# Antibody recognition of a Staufen homolog 2 domain

A glutamate projecting from a helix of the target sat among the heavy-chain loops of the starting antibody, hydrogen-bonded to their backbone and to a serine. The target was a double-stranded RNA-binding (DRBM) domain of human Staufen homolog 2, and the binder was an Fv. All structures and effects on binding were computed rather than measured.

Target sequence: SEISLVFEIALKRNMPVSFEVIKESGPPHMKSFVTRVSVGEFSAEGEGNSKKLSKKRAATTVLQELKK

Starting design: VH: QVQLQQSGPRLVRPSQTLSLTCAISGDSVDAPGVAWSWIRQSPSRGLEWLGRTLVSLIKDNYYAVSVKSRITVNPDTSRNQFTLQLNSVTPEDTALYYCAREGFANGTSIVFDYWGQGTLVTVSS VL: QSALTQPASVSGSPGQSITISCTGTSSDVGRGEHLSWYQQHPDKAPKVLLYDVSKRISGVSSRFSGSKSGNTASLTISGLQAEDQADYHCSSTDSSNDWVFGGGTKLTVL

Modelled complex:
């Protein structure tokens, strides 16, 4: 939902989008991932114990920058 | 697989309203992360984007400057389709009209990834 | 009048390479945002080949490549084949958020 909203804001404003895992650390049972999202000139990072969660958290943060 | 099926009249008289319909299968008009557009093609102007509708989490319409005073694009979620209305047409509006979906290629750049088969509309007296 | 300028036609023989140019302004091709190429066979709708200047849609042959320098984008088709005979269109968005297209180029394979 947060990720979908990022793409819809980008569609409305014709902005390019990128999600990139920029850091992967920790042992296999305690993995940590950092994902960076860029939407046009805006960017944010999110951290989680899975790539999906780090992506979701990056999206949540960039939405704060894209709104008000 | 996503398919866009167009329908509508092929002959419209000057000053009248051109109306076309694009029925969607394999996707929903209110699917998140996509938009739905009308594009026309003529020998003199080539491909020309007219406008789009975005209907899921953000409900928004956006129209090309050249036609924005005359155009409406309307989604219809109950019929899973979207329409074009272009008012006050002249012979310069004669063209092959396409509907198309806007989606993100590889999650990064917007492209028109699915197109209807096209409807040739002639505007003449 | 199309917003972006393409040659009306180009031709080549099987096995050769050809290049189709697409020239705009600093407000569209020069920005390079959502710069795409479409292939259109006779009586068919366009089909996207490249996005983001040079990236191929999945399933598109590596014979198709793209580049951009300043306000001119280029589509190059190497190893020309009969099925490449089609119209080719470039597109991008401009600084007013409108989509703009080239006038199209008819490629004839001799």

Residues are numbered sequentially along each chain. Around that glutamate, target Glu8, the heavy chain covered Phe7, Leu11 and Lys12 and reached the strand residue Val17. The light chain met the target loop carrying Asn14 and Pro16. Each design was made from the best so far, called the working design.

## Design 1: heavy L54E and I58V

In CDR-H2, heavy Leu54 lay against target Leu11 and Lys12, while heavy Ile58 touched target Leu5, Glu8 and Ile9. Predicted affinity decreased sharply with these mutations, and they were dropped. No reliable pose emerged. A carboxylate beside a hydrophobic patch and a shorter side chain on the helix could both have been costly.

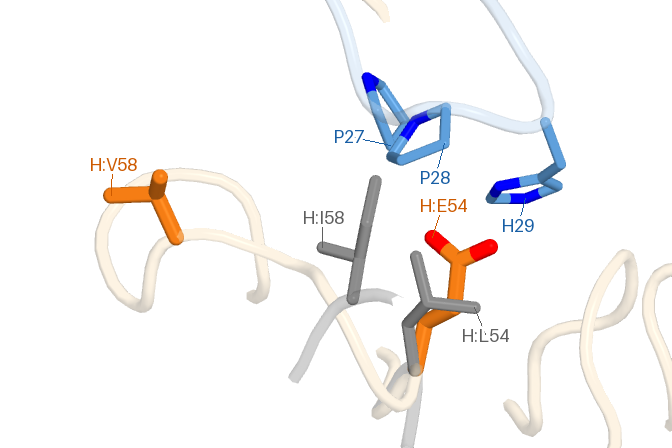
Heavy L54E and I58V near target Pro27, Pro28 and His29, with the old binder laid onto the new pose (old side chains gray, new ones orange, target residues blue). Each close-up shows one of several predicted models, with close polar atoms joined by dashes; the text follows the consensus of the predictions, so the two can differ.

## Design 2: heavy D60I and F104L

Heavy Asp60 touched target Lys12, and heavy Phe104 in CDR-H3 nestled among target Phe7, Ala10, Leu11 and Val17. By the model, this design was far less likely to bind, and it was discarded. Its placement was uncertain, but losing either the broad aromatic surface or the acid near a lysine was a plausible cause.

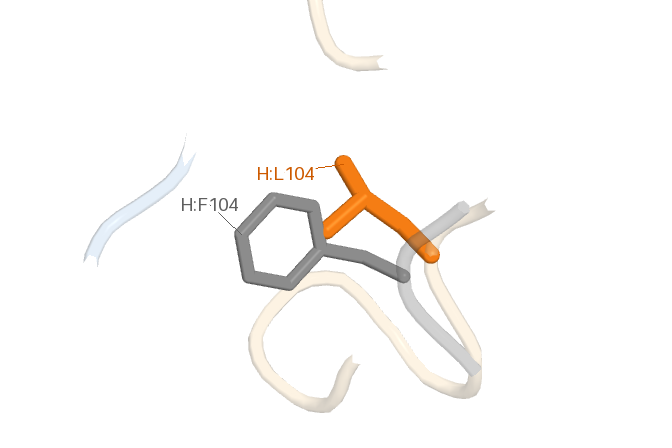
Heavy F104L, with the old binder superposed on the new pose.

## Design 3: heavy T108M and light T93Y

Heavy Thr108 paired backbone to backbone with target Val17, and light Thr93 in CDR-L3 rested on target Asn14. The modelled interface deteriorated severely, so the starting design stood. Without a trustworthy pose, crowding by the larger side chains remained only a conjecture.

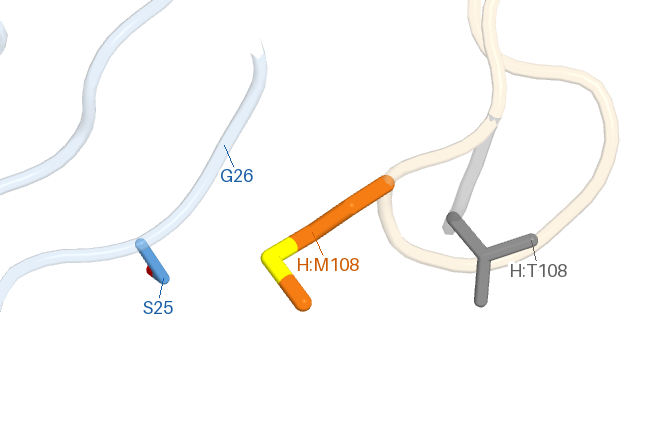
Heavy T108M near target Ser25 and Gly26, with the old binder superposed on the new pose.

## Design 4: heavy G33M and light H34N

The backbone of heavy Gly33 in CDR-H1 hydrogen-bonded to target Glu8. Light His34 in CDR-L1 bonded to the backbone of target Asn14 and touched Pro16. The pair was predicted to strengthen binding, and this became the working design.

Both bonds survived, and heavy Met33 added packing against target Ser4 and Phe7. Heavy Ile110 also reached target Met15, and light Trp99 met target Asn14. Added hydrophobic cover or a closer fit around the smaller asparagine may have been responsible.

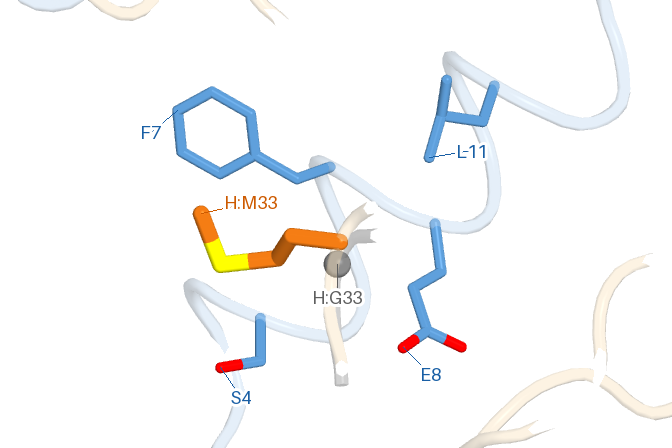
Heavy G33M with target Ser4, Phe7, Glu8 and Leu11.

## Design 5: heavy V29I and P32D

In CDR-H1, heavy Val29 made no lasting target contact, and heavy Pro32 only grazed target Glu8. Predicted affinity was essentially unchanged, and the pair was not kept. Heavy Ile29 stayed clear of the target, while heavy Asp32 put a negative charge near that of Glu8. Neither offered an obviously useful contact.

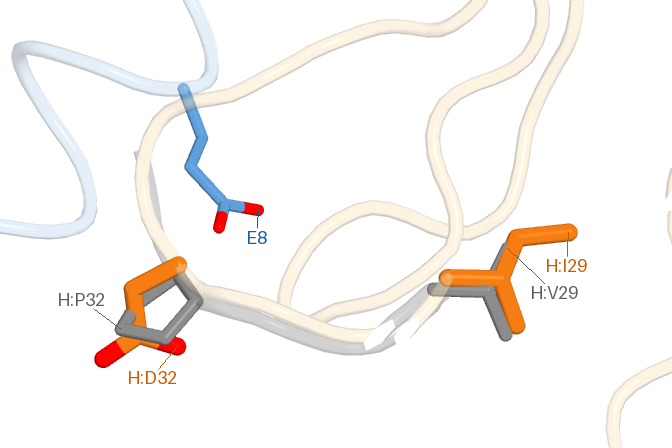
Heavy P32D and V29I with target Glu8.

## Design 6: heavy M33G and light T93V

Heavy Met33 covered target Ser4 and Phe7, and light Thr93 touched target Asn14. The modelled interface held about level, leaving the working design in place. Glycine lost the packing but kept the backbone bond to target Glu8, and valine, similar in size to threonine, still met Asn14. The methionine side chain therefore seemed dispensable, unless valine compensated for it.

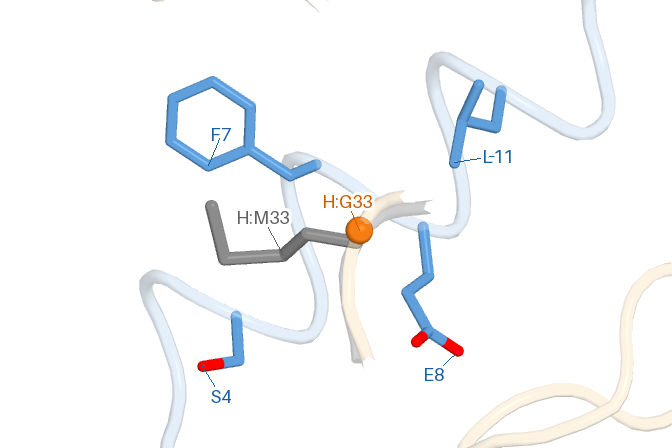
Heavy M33G with target Ser4, Phe7, Glu8 and Leu11.

## Design 7: heavy D60W and light N34F

Heavy Asp60 now formed a salt bridge with target Lys12, and light Asn34 bonded to the backbone of target Asn14. These mutations were predicted to weaken binding greatly and were rejected. No dependable pose was found. Neither aromatic side chain could reproduce the polar interaction it replaced, which may explain the loss.

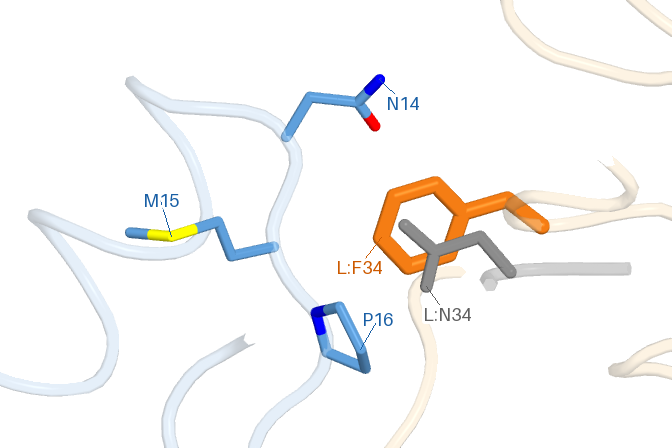
Light N34F with target Asn14, Met15 and Pro16.

## Design 8: heavy D60Y

Here only heavy Asp60, the salt-bridge partner of target Lys12, was changed. Predicted affinity decreased steeply, and the aspartate stayed. Tyrosine leaned on Lys12 without pairing with its charge, and the packing gained earlier at target Asn14 and Met15 disappeared. Bulk was apparently a poor substitute for a small acid.

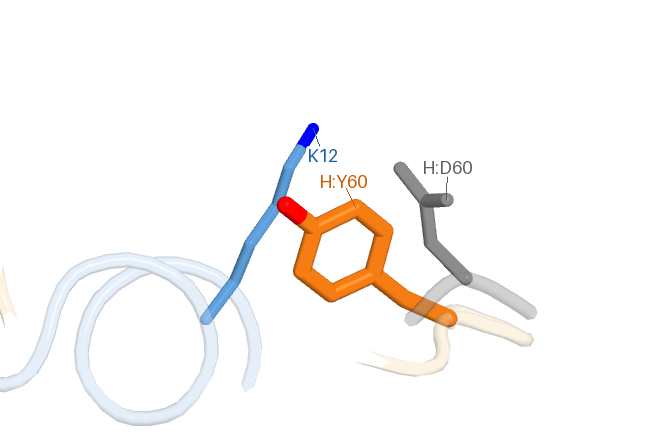
Heavy D60Y with target Lys12.

## Design 9: light S95K

Light Ser95 in CDR-L3 had no persistent contact with the target. The mutation was predicted to weaken binding slightly and was left behind. Lysine found no partner either, but heavy Ile110 lost target Met15 and light Trp99 lost target Asn14, suggesting an indirect effect.

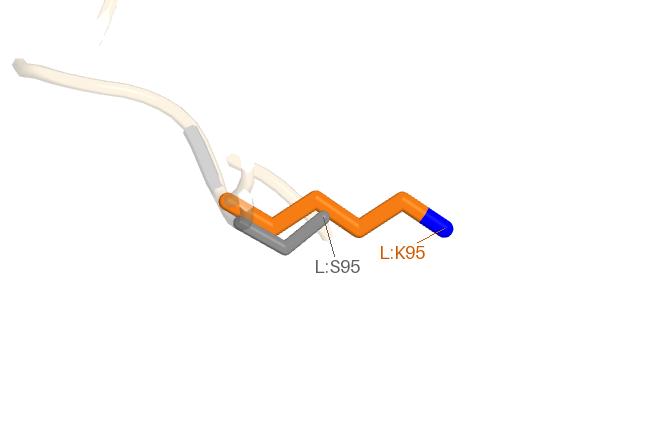
Close-up of light S95K.

## Design 10: heavy S109T and light E33L

Heavy Ser109 in CDR-H3 brushed target Pro16, and light Glu33 in CDR-L1 lay against the same ring. The modelled interface improved, and both mutations joined the working design.

Light Leu33 spread over target Pro16, Gly40 and Glu41, and light Arg31 gained a salt bridge to Glu41. Heavy Thr109 still only brushed the proline. Leucine probably suited the nonpolar ring and its acidic neighbor better than glutamate had, although its effect was not isolated.

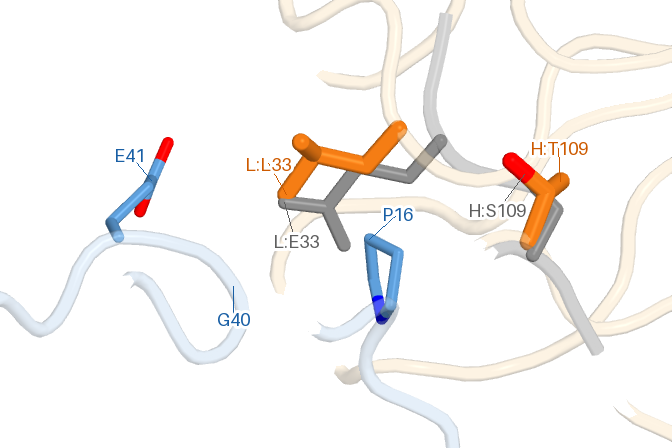
Light E33L and heavy S109T with target Pro16, Gly40 and Glu41.

## Design 11: heavy L57Y and light N34W

Heavy Leu57 held target Glu8 through packing and a backbone hydrogen bond, while light Asn34 engaged target Asn14 and Pro16. The resulting design was much less likely to bind, by the model, and was set aside.

The pose shifted. Light Trp34 bonded to the backbone of target Pro16 and Val17 instead of Asn14, and the backbone bonds from heavy positions 33 and 57 to target Glu8 were lost. One or both large rings may have pushed the antibody out of register.

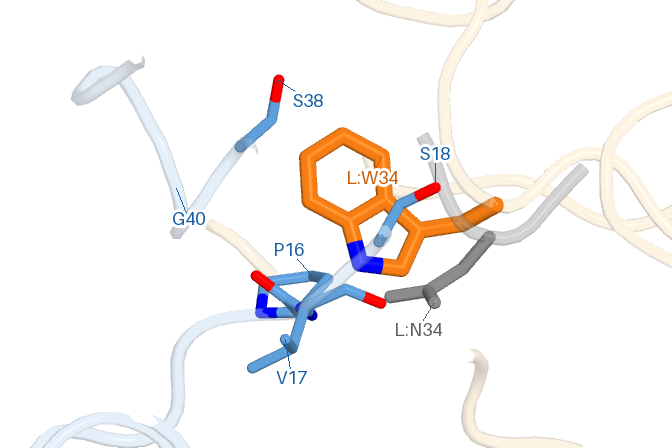
Light N34W with target Pro16, Val17, Ser18, Ser38 and Gly40, the old binder superposed on the new pose.

## Design 12: heavy R52A and S56Y

In CDR-H2, heavy Arg52 bonded to the backbone of target Leu11 and Lys12, and heavy Ser56 by now only skimmed target Glu8. Predicted affinity stayed about the same, and neither mutation was adopted. Alanine lost contact, but heavy Tyr62 took up a bond to the Leu11 backbone and heavy Tyr56 settled against Glu8, possibly offsetting the loss.

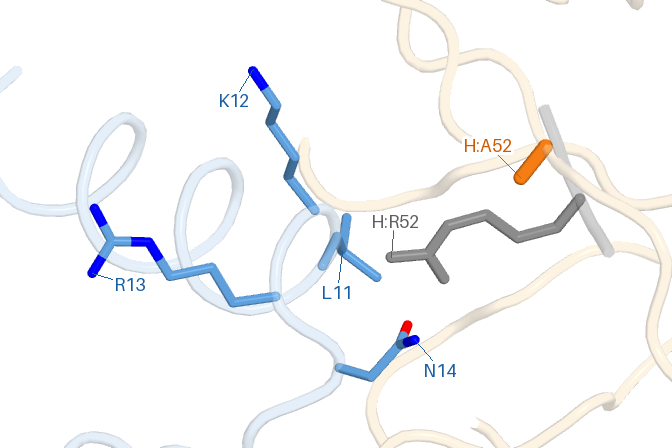
Heavy R52A with target Leu11, Lys12, Arg13 and Asn14.

## Design 13: heavy P32D

Heavy Pro32, still at the fringe of target Glu8, was now mutated alone. Predicted affinity increased, giving a new working design.

Heavy Ser56 regained its hydrogen bond to Glu8, and light Asn34 and Thr93 gained bonds to target Asn14. The aspartate's own position, near the like charge of Glu8, did not explain the gain. Removing proline may have let the loop adjust, with the benefit absent from design 5 because of V29I or the earlier background.

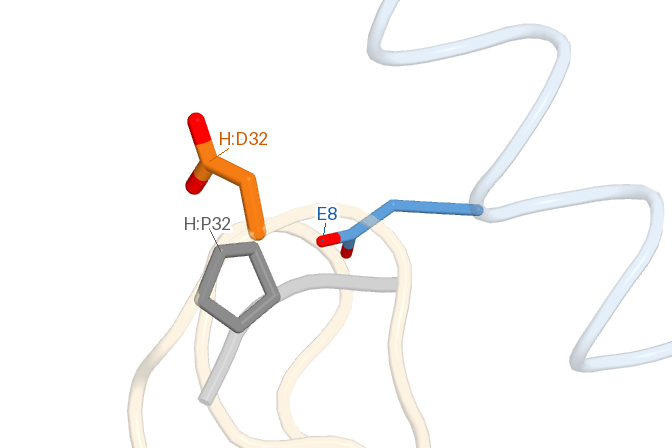
Heavy P32D with target Glu8.

## Design 14: light L33E and N34H

Light Leu33 covered target Pro16 and Gly40, and light Asn34 bonded to both the backbone and side chain of target Asn14. With the starting residues restored, the modelled interface deteriorated greatly, and the reversions were dropped. Glutamate touched only Pro16, and histidine lacked the bond to the Asn14 side chain. At least one of these light-chain positions evidently mattered a great deal.

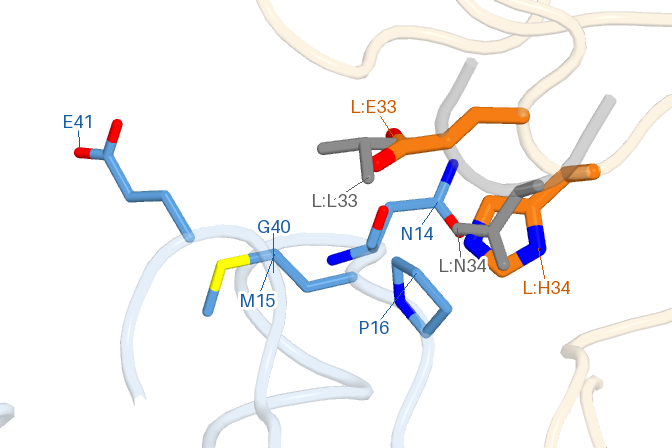
Light N34H and L33E with target Asn14, Met15, Pro16, Gly40 and Glu41.

## Design 15: heavy L54Q

Heavy Leu54 still lay across target Leu11 and Lys12. Glutamine was predicted to weaken binding, so leucine was retained. The amide added hydrogen bonds to target Glu8 and Lys12, but heavy Ala35 lost its packing on Leu11, and heavy Arg52 and Ser56 lost bonds. As with glutamate in design 1, burying a polar group here probably cost more than it returned.

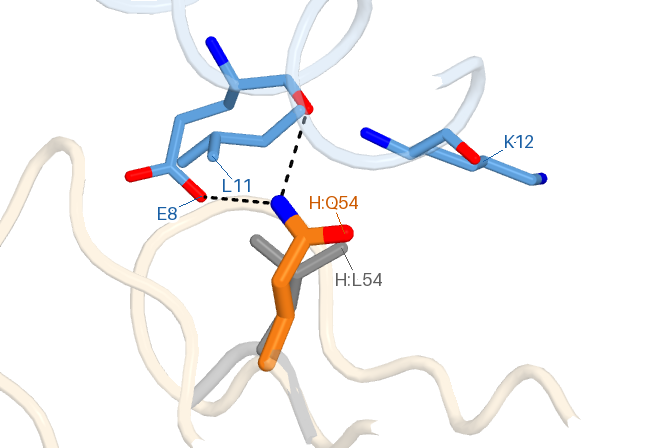
Heavy L54Q with target Glu8, Leu11 and Lys12.

## What the target wanted from a binder

Design 13 was the best overall, carrying heavy P32D, G33M and S109T with light E33L and H34N. Its interface was modelled with confidence, and its predicted affinity had increased greatly from the start.

Final design: VH: QVQLQQSGPRLVRPSQTLSLTCAISGDSVDADMVAWSWIRQSPSRGLEWLGRTLVSLIKDNYYAVSVKSRITVNPDTSRNQFTLQLNSVTPEDTALYYCAREGFANGTTIVFDYWGQGTLVTVSS VL: QSALTQPASVSGSPGQSITISCTGTSSDVGRGLNLSWYQQHPDKAPKVLLYDVSKRISGVSSRFSGSKSGNTASLTISGLQAEDQADYHCSSTDSSNDWVFGGGTKLTVL

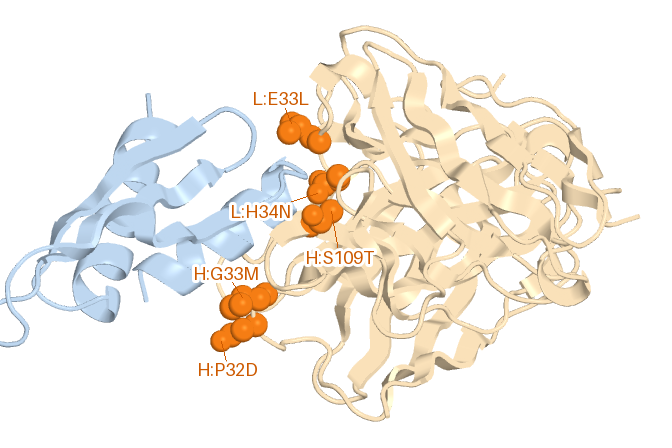
The final complex, with the target pale blue, the binder pale orange and side chains that differ from the start as orange spheres.

On the helix, the predictions favored hydrogen bonds to target Glu8 from heavy Ser56 and the backbone of heavy positions 33, 57 and 58. They also favored hydrophobic cover around target Leu11, supplied by heavy Leu54, Phe104 and Ile110, though only Leu54 was tested alone. Aspartate was preferred at heavy position 60, even though its contact with target Lys12 did not persist in the final model.

On the loop, the predictions favored a nonpolar residue at light position 33 over target Pro16, together with a compact amide at light 34 and a small side chain at light 93 beside target Asn14. Heavy Met33 and Arg52 appeared replaceable in the pairs tried. The model disfavored polar residues at heavy 54, and every design that put a large aromatic at heavy 60, light 34 or light 93.